User: What surface does this 86-residue minibinder cover on its target, a polyhydroxyalkanoic acid synthase from Myxococcia?

The target sequence is MRHSIAHDLTPDMAQKTARAACDHYTTRFAKYEARIVWRDVSNADISFSAKGLRITGKVAVLAQNLVVDIDIPFLLRPFQGRAVDIVQRELNKWIAKAKSGEIV

The starting binder is SGFAKAVAEFYMDVMAGEDAKDVAEDVILQWKKRLKKPGLSDNQKKALEAAIKALEDNKDKLSDEALRKLIKEALITFFSIMLANS

Computed backbone of the complex, before any changes:
Amino acid sequence: MRHSIAHDLTPDMAQKTARAACDHYTTRFAKYEARIVWRDVSNADISFSAKGLRITGKVAVLAQNLVVDIDIPFLLRPFQGRAVDIVQRELNKWIAKAKSGEIV
Amino acid sequence: SGFAKAVAEFYMDVMAGEDAKDVAEDVILQWKKRLKKPGLSDNQKKALEAAIKALEDNKDKLSDEALRKLIKEALITFFSIMLANS
Repeated sequence: MRHSIAHDLTPDMAQKTARAACDHYTTRFAKYEARIVWRDVSNADISFSAKGLRITGKVAVLAQNLVVDIDIPFLLRPFQGRAVDIVQRELNKWIAKAKSGEIV
Repeated sequence: SGFAKAVAEFYMDVMAGEDAKDVAEDVILQWKKRLKKPGLSDNQKKALEAAIKALEDNKDKLSDEALRKLIKEALITFFSIMLANS
């Protein structure tokens, strides 16, 4: 599942926003050993695991888009549409935080 | 079945911020869609129909917490069927 959300943030703010968002969800899902590995300032690998469940994905910070690409496991594919809706809402929330000055 | 339970638990943690009635309706919708497709045994159809009925009968009667527990049990059934047919 790949989803792209437009933003009008500066490159610096887009990168800070993506890092803040990734740090938040890594903490929220710590019980699933959530991890993020930034390959460079704009690209990260993400993973979650628990009891045989493994979910991996990528985050890309582009000039005018934030891209999230998650490998949806077989059992969760019926709910992929809901996953897209959640990702879109969460990314828009983080972009709004950045515009209101909440991202340092 | 342990794997099905782990996936159901993860899904419910992802959905923790969502209204439990909306989560139940999504689950009911997807399972009704699955019932329309071939490849389920009679026992699998009955199990899925019973899980749908339990959600439909109770989604407006239960507290949010109780409904989330019922949804998780229903998801375990659904994912167990998906694994058996994979």

Reply: It covers a hydrophobic patch that includes target Leu53, Ile55, Phe74, Leu75, Leu76 and Phe79. Around it lie target Tyr32 and the positively charged Lys31, Arg82 and Arg89. All structures and binding changes here are computed, not measured. Each candidate is compared with the template, the best design so far.

User: Binder Ala6 touches target Lys51, Val7 meets target Leu75 and Leu76, Phe10 lies against target Tyr32, Leu53, Ile55 and Leu76, and Glu18 pairs with target Arg89. Is binding enhanced by changing alanine 6 to tyrosine, valine 7 to isoleucine, phenylalanine 10 to leucine and glutamate 18 to tyrosine?

Reply: No, predicted binding is greatly diminished. Binder Tyr6 gains contacts, but Ile7 only grazes the target, Leu10 keeps just target Tyr32, and Tyr18 forms no salt bridge. Any of these losses could contribute.

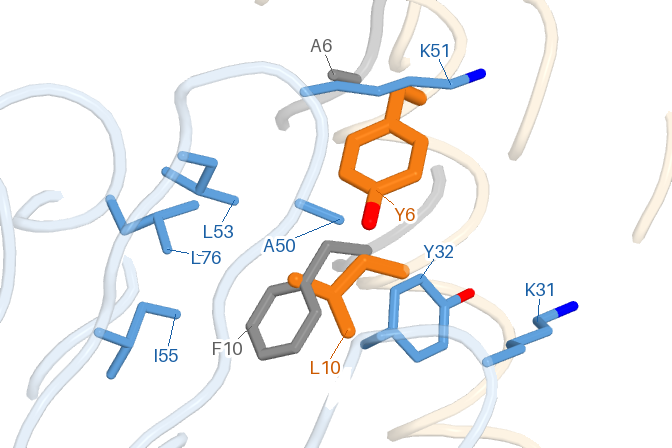
Phenylalanine 10 to leucine and alanine 6 to tyrosine near target Tyr32, Lys51 and Leu53, with old side chains gray, new ones orange and target residues blue. Dashes in these pictures mark polar contacts in a single prediction; the text goes by what most predictions agree on, which may be fewer bonds.

User: Binder Asp26 forms a salt bridge with target Arg82, and binder Phe79 contacts target Leu75 and Phe79. What do aspartate 26 to phenylalanine and phenylalanine 79 to valine do?

Reply: They sharply weaken predicted binding. Binder Phe26 rests against target Phe79 and Arg82 without pairing charges, while Val79 hardly reaches target Leu75. Valine is probably too small to replace the ring.

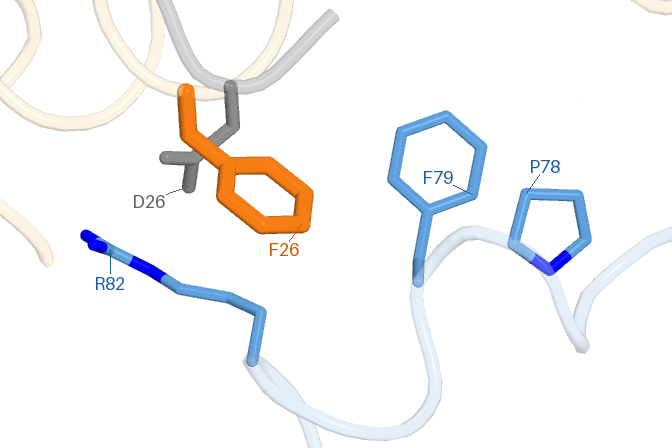
Aspartate 26 to phenylalanine, beside target Phe79 and Arg82.

User: Binder Phe3 touches target Gly52, Leu53 and Leu75, and Met82 touches target Phe74, Leu75 and Pro78. Do phenylalanine 3 to glutamine and methionine 82 to glutamate improve on the template?

Reply: Yes, they are a predicted improvement, and both carry forward. Binder Gln3 hydrogen-bonds to the backbone of target Gly52, Glu82 keeps target Phe74, and Val7 gains target Leu53. A polar group may suit that backbone edge, though neither substitution is isolated.

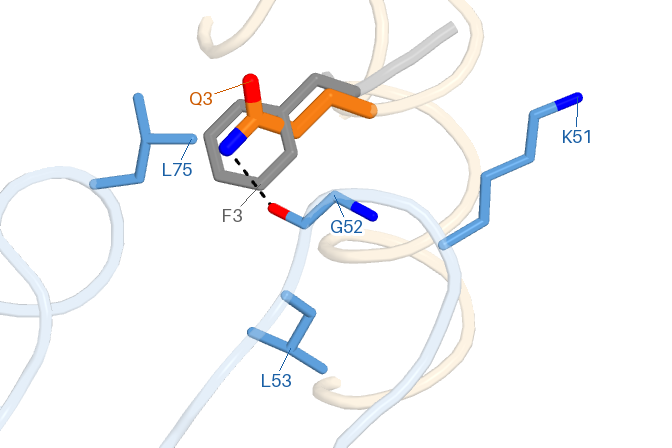
Phenylalanine 3 to glutamine, near target Gly52, Leu53 and Leu75.

User: Binder Glu18 now pairs with target Arg82 and Arg89, Glu82 and Ser86 touch target Phe74, and Leu83 touches target Leu75. Is it harmful or helpful to change glutamate 18 to glutamine, glutamate 82 to alanine, leucine 83 to isoleucine and serine 86 to glutamate?

Reply: Harmful, the prediction suggests. Binder Gln18 hydrogen-bonds to target Arg89 but loses the salt bridges. Ile83 keeps its contact, while Ala82 and Glu86 contribute little. Lost charge pairing is one plausible cause.

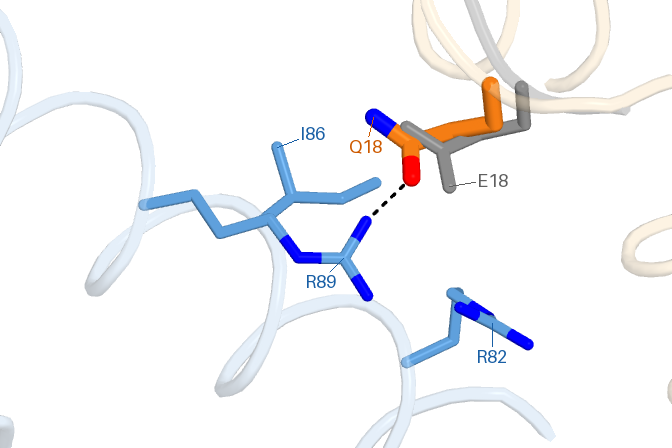
Glutamate 18 to glutamine, facing target Arg82 and Arg89.

User: Binder Val14 sits against target Phe29, and Asp22 brushes target Arg82. Do valine 14 to methionine and aspartate 22 to glutamate enhance binding?

Reply: No, predicted binding is essentially unaltered. Binder Met14 touches target Ala83 instead, perhaps an even trade, and Glu22 still only skims the arginine.

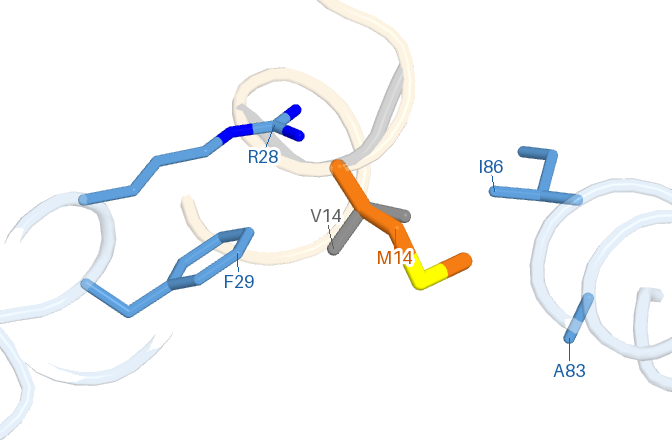
Valine 14 to methionine, near target Phe29 and Ala83.

User: With binder Asp26 paired to target Arg82 and Glu82 against target Phe74, what do aspartate 26 to serine and glutamate 82 to leucine do?

Reply: They weaken modelled binding. Binder Ser26 touches the arginine without a salt bridge, and Leu82 adds target Leu75. The extra hydrophobic contact may not compensate for the lost negative charge.

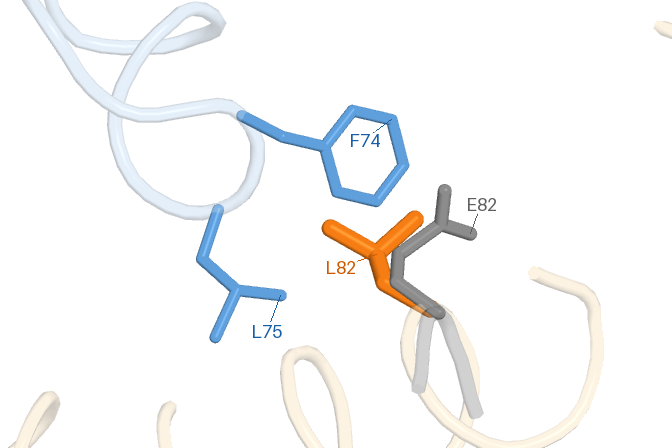
Glutamate 82 to leucine, beside target Phe74 and Leu75.

User: Binder Phe10 spans target Tyr32, Leu53, Ile55 and Leu76, and Glu82 meets target Phe74. Are phenylalanine 10 to leucine and glutamate 82 to methionine an improvement?

Reply: No, they are a large predicted step backward. Binder Met82 adds target Leu75, but Leu10 shifts toward target Phe48 and Ala50, keeping Tyr32 and leaving the others. Both candidates with Leu10 fare badly, suggesting this hollow needs the larger ring.

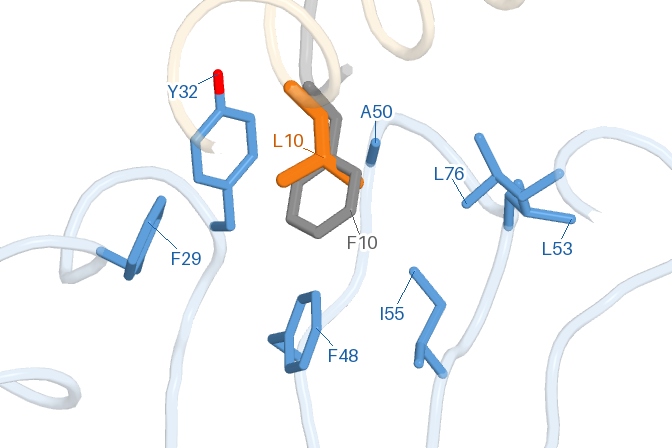
Phenylalanine 10 to leucine, among target Tyr32, Phe48, Leu53, Ile55 and Leu76.

User: Binder Leu75 touches target Phe79, and Leu83 touches target Leu75. Are leucine 75 to tyrosine and leucine 83 to methionine harmful or helpful?

Reply: Very harmful, by the prediction. Both keep their partners, though binder Val7 loses target Leu76 and Gln3 moves from target Gly52 to Lys51. Tyrosine's bulk might disturb the fit, but the contacts hardly explain so large a drop.

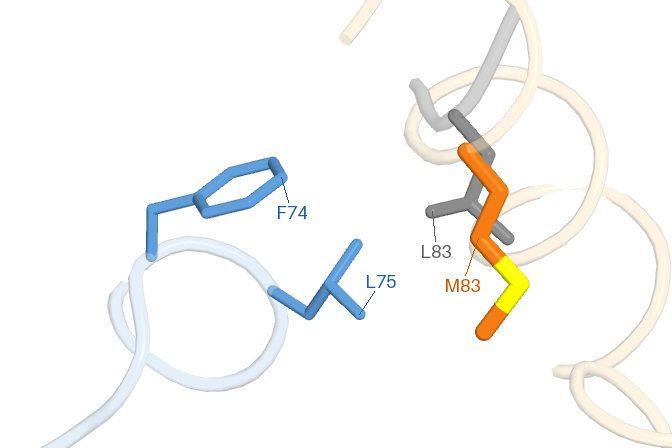
Leucine 83 to methionine, near target Phe74 and Leu75.

User: Binder Val7 nestles among target Leu53, Leu75 and Leu76, while Glu82 meets target Phe74. Is binding enhanced by valine 7 to isoleucine with glutamate 82 to aspartate?

Reply: No, it is predicted to fall steeply. Binder Ile7 loses target Leu75, and Asp82 leaves target Phe74, only grazing Leu75. Isoleucine may crowd a snug site, or aspartate may put charge too near the hydrophobic patch.

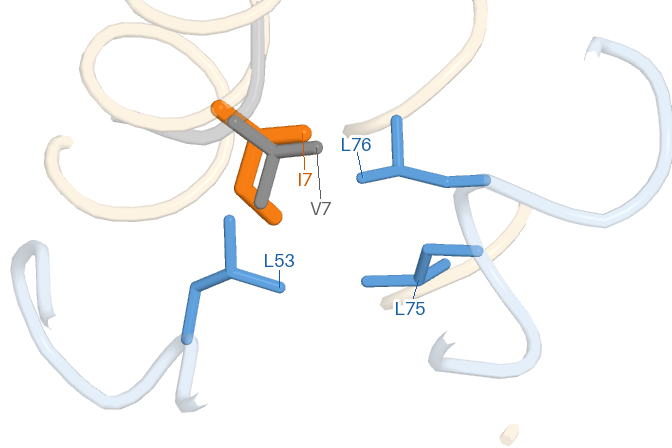
Valine 7 to isoleucine, among target Leu53, Leu75 and Leu76.

User: Binder Tyr11 touches target Leu76 and Phe79, Phe78 touches target Pro78, and Gly17 and Asn43 have no lasting contact. What happens with tyrosine 11 to phenylalanine, glycine 17 to asparagine, asparagine 43 to aspartate and phenylalanine 78 to tyrosine?

Reply: Predicted binding strengthens, and all four enter the template. Binder Phe11 keeps target Phe79, Asn17 and Tyr78 make only glancing contacts, and Asp43 makes none. Binder Phe10 trades target Leu53 for Phe48 and gains a backbone hydrogen bond to Tyr32. Dropping a hydroxyl beside the hydrophobic patch may help, but the credit cannot be assigned.

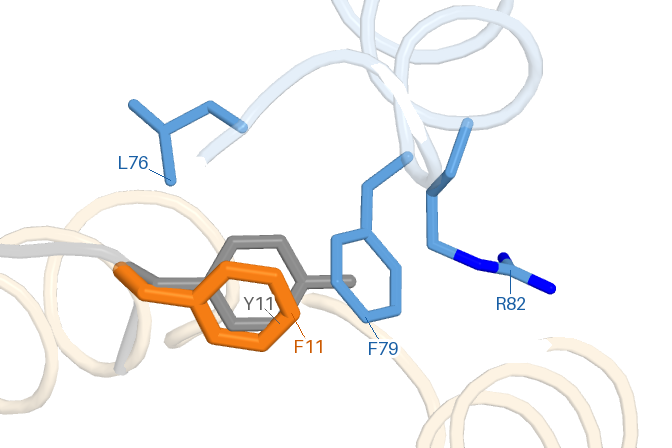
Tyrosine 11 to phenylalanine, near target Leu76 and Phe79.

User: Binder Glu18 pairs with target Arg82 and Arg89, and Asp26 with target Arg82. Do glutamate 18 to arginine and aspartate 26 to glutamate improve things?

Reply: No, the model shows a step backward. Binder Glu26 keeps its salt bridge, but Arg18 brings positive charge close to target Arg89. Repulsion replacing attraction is the likely cost.

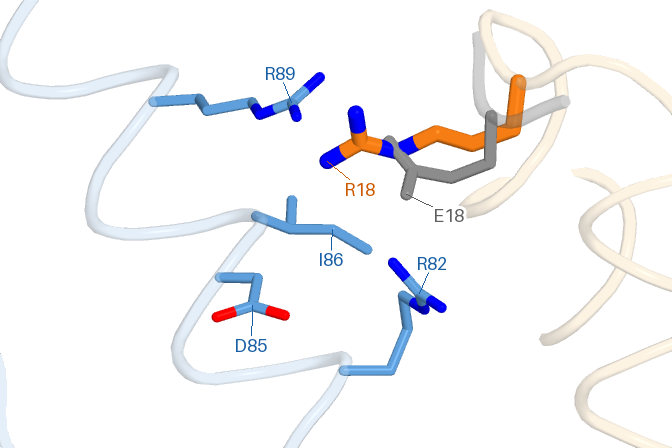
Glutamate 18 to arginine, facing target Arg82 and Arg89.

User: Binder Asp22 skims target Arg82, and Ala84 has no stable contact. Are aspartate 22 to glutamate and alanine 84 to glutamate harmful or helpful?

Reply: Neither, according to the prediction. Binder Glu22 forms a salt bridge with target Arg82, Glu84 stays clear, and Phe10 loses target Phe48. That arginine already has acidic partners, so another may add little.

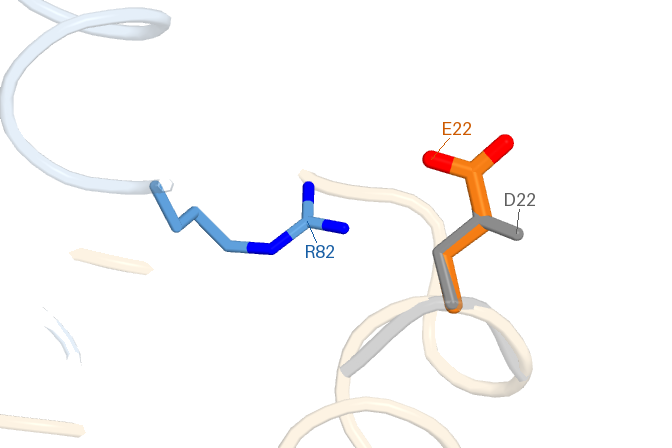
Aspartate 22 to glutamate, beside target Arg82.

User: Binder Ala6 touches target Ala50 and Lys51, and Glu9 has a backbone hydrogen bond with target Tyr32. Do alanine 6 to glutamate and glutamate 9 to leucine enhance binding?

Reply: No, computed binding is essentially unchanged. The same contacts persist, and binder Glu6 forms no salt bridge with the lysine. A backbone bond presumably depends little on the side chain.

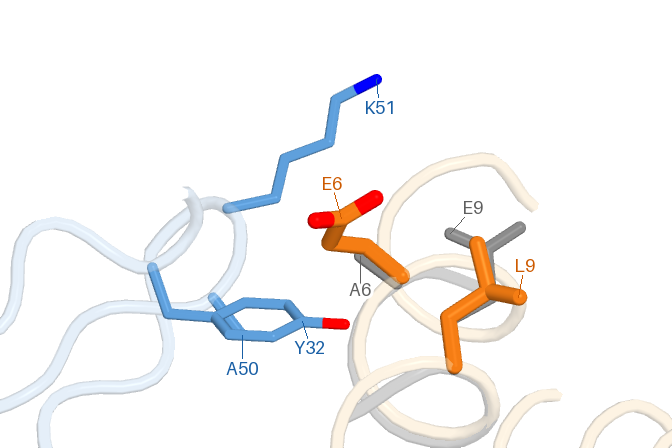
Alanine 6 to glutamate and glutamate 9 to leucine, near target Tyr32, Ala50 and Lys51.

User: Binder Asp26 pairs with target Arg82, and binder Leu75 touches target Phe79. What do aspartate 26 to glutamate and leucine 75 to isoleucine do?

Reply: Nothing notable; predicted binding holds steady. Both new side chains touch target Phe79, and binder Glu26 makes no salt bridge this time. That particular bridge therefore seems dispensable, at least with an acid still nearby.

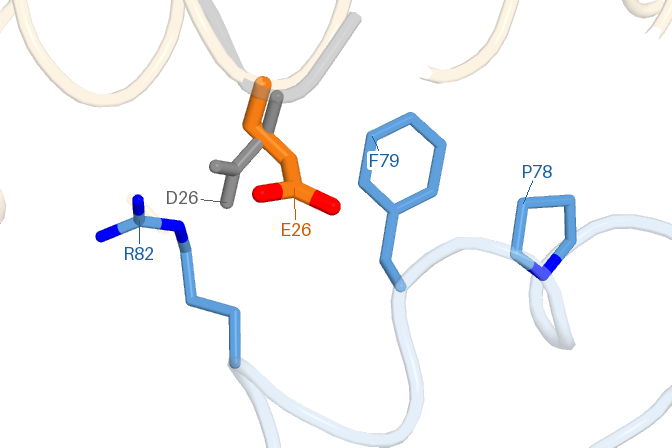
Aspartate 26 to glutamate, near target Phe79 and Arg82.

User: Binder Phe11 touches target Phe79, while Gln30 touches target Pro78 and Phe79 and hydrogen-bonds to the proline's backbone. Are phenylalanine 11 to histidine and glutamine 30 to phenylalanine an improvement?

Reply: No, they are predicted to be on par. Both keep their neighbors, but the hydrogen bond goes. The new ring at binder position 30 may offset that loss through hydrophobic contact.

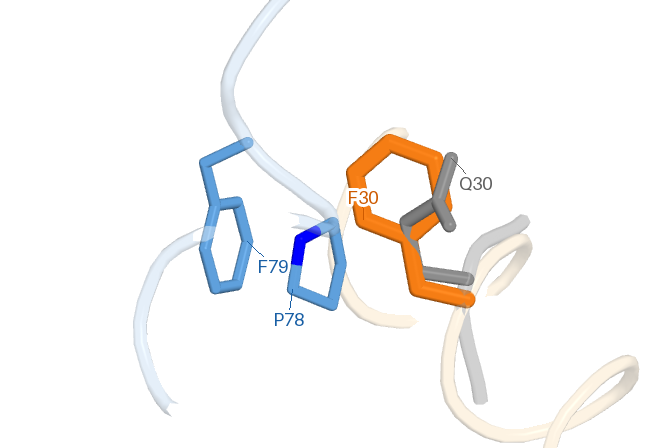
Glutamine 30 to phenylalanine, beside target Pro78 and Phe79.

User: Binder Glu9 has its backbone bond with target Tyr32, and Glu82 now touches target Leu75. Are glutamate 9 to aspartate and glutamate 82 to methionine harmful or helpful?

Reply: Neither, in the model, and both contacts remain. Binder Met82 appears tolerable, which points further to Leu10 in their earlier pairing and suggests that Gln3 mattered more than Glu82 when those arrived together.

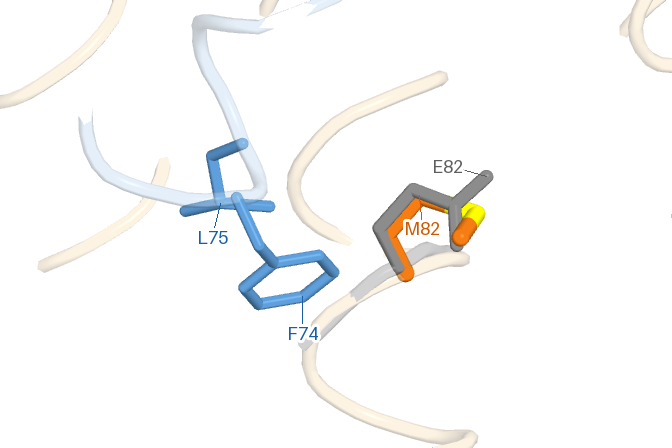
Glutamate 82 to methionine, near target Phe74 and Leu75.

User: Binder Asp22 brushes target Arg82, and Trp31 grazes target Phe79. Is binding enhanced by aspartate 22 to glutamate with tryptophan 31 to phenylalanine?

Reply: Yes, predicted binding is enhanced, and both are kept. Binder Glu22 pairs with target Arg82, while Phe31 has no persistent target contact. Earlier candidates with Glu22 gained nothing, so Phe31 or the combination may matter, in a way the contacts leave unexplained.

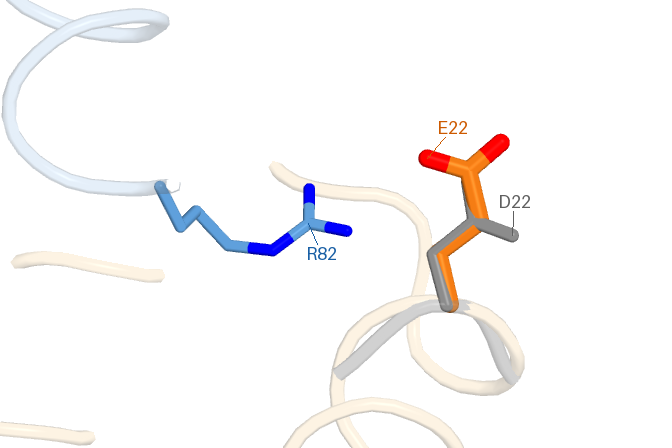
Aspartate 22 to glutamate, alongside target Arg82.

User: Which design is best overall?

Reply: That one, with far better predicted binding than the start and a confidently modelled interface. It carries Gln3, Phe11, Asn17, Glu22, Phe31, Asp43, Tyr78 and Glu82.

Its sequence is SGQAKAVAEFFMDVMANEDAKEVAEDVILQFKKRLKKPGLSDDQKKALEAAIKALEDNKDKLSDEALRKLIKEALITYFSIELANS

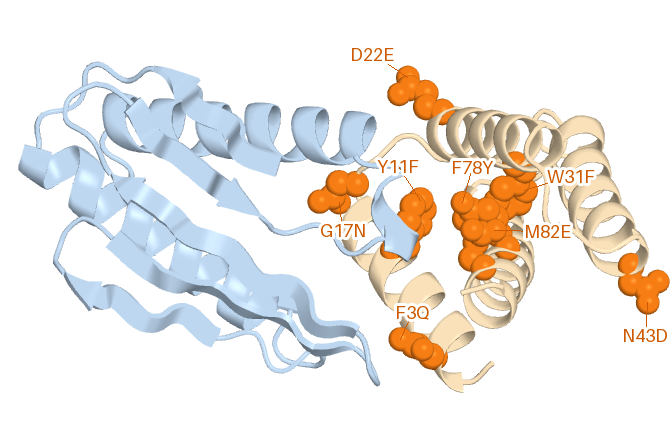
The final complex, with the target pale blue, the binder pale orange and side chains that differ from the start as orange spheres.

User: What does this target want from a binder?

Reply: The predictions favor a closely fitted hydrophobic center, although grouped substitutions make each preference tentative. The binder's small Val7 and aromatic Phe10 and Phe79 cover the target's leucine-rich patch, supported by Leu83. A ring at binder position 11 and leucine or isoleucine at 75 meet target Phe79.

At the rim, they favor acids at binder positions 18, 22 and 26, facing target Arg82 and Arg89, and perhaps a polar residue at 3. Binder Asp13 pairs with target Lys31 and hydrogen-bonds to Tyr32, but is never varied. Binder positions 9, 14 and 30 seem more forgiving.

The predictions argue against shrinking the binder's rings at 10 and 79, enlarging positions 7 or 75, and removing or reversing the negative charge that faces the target's arginines.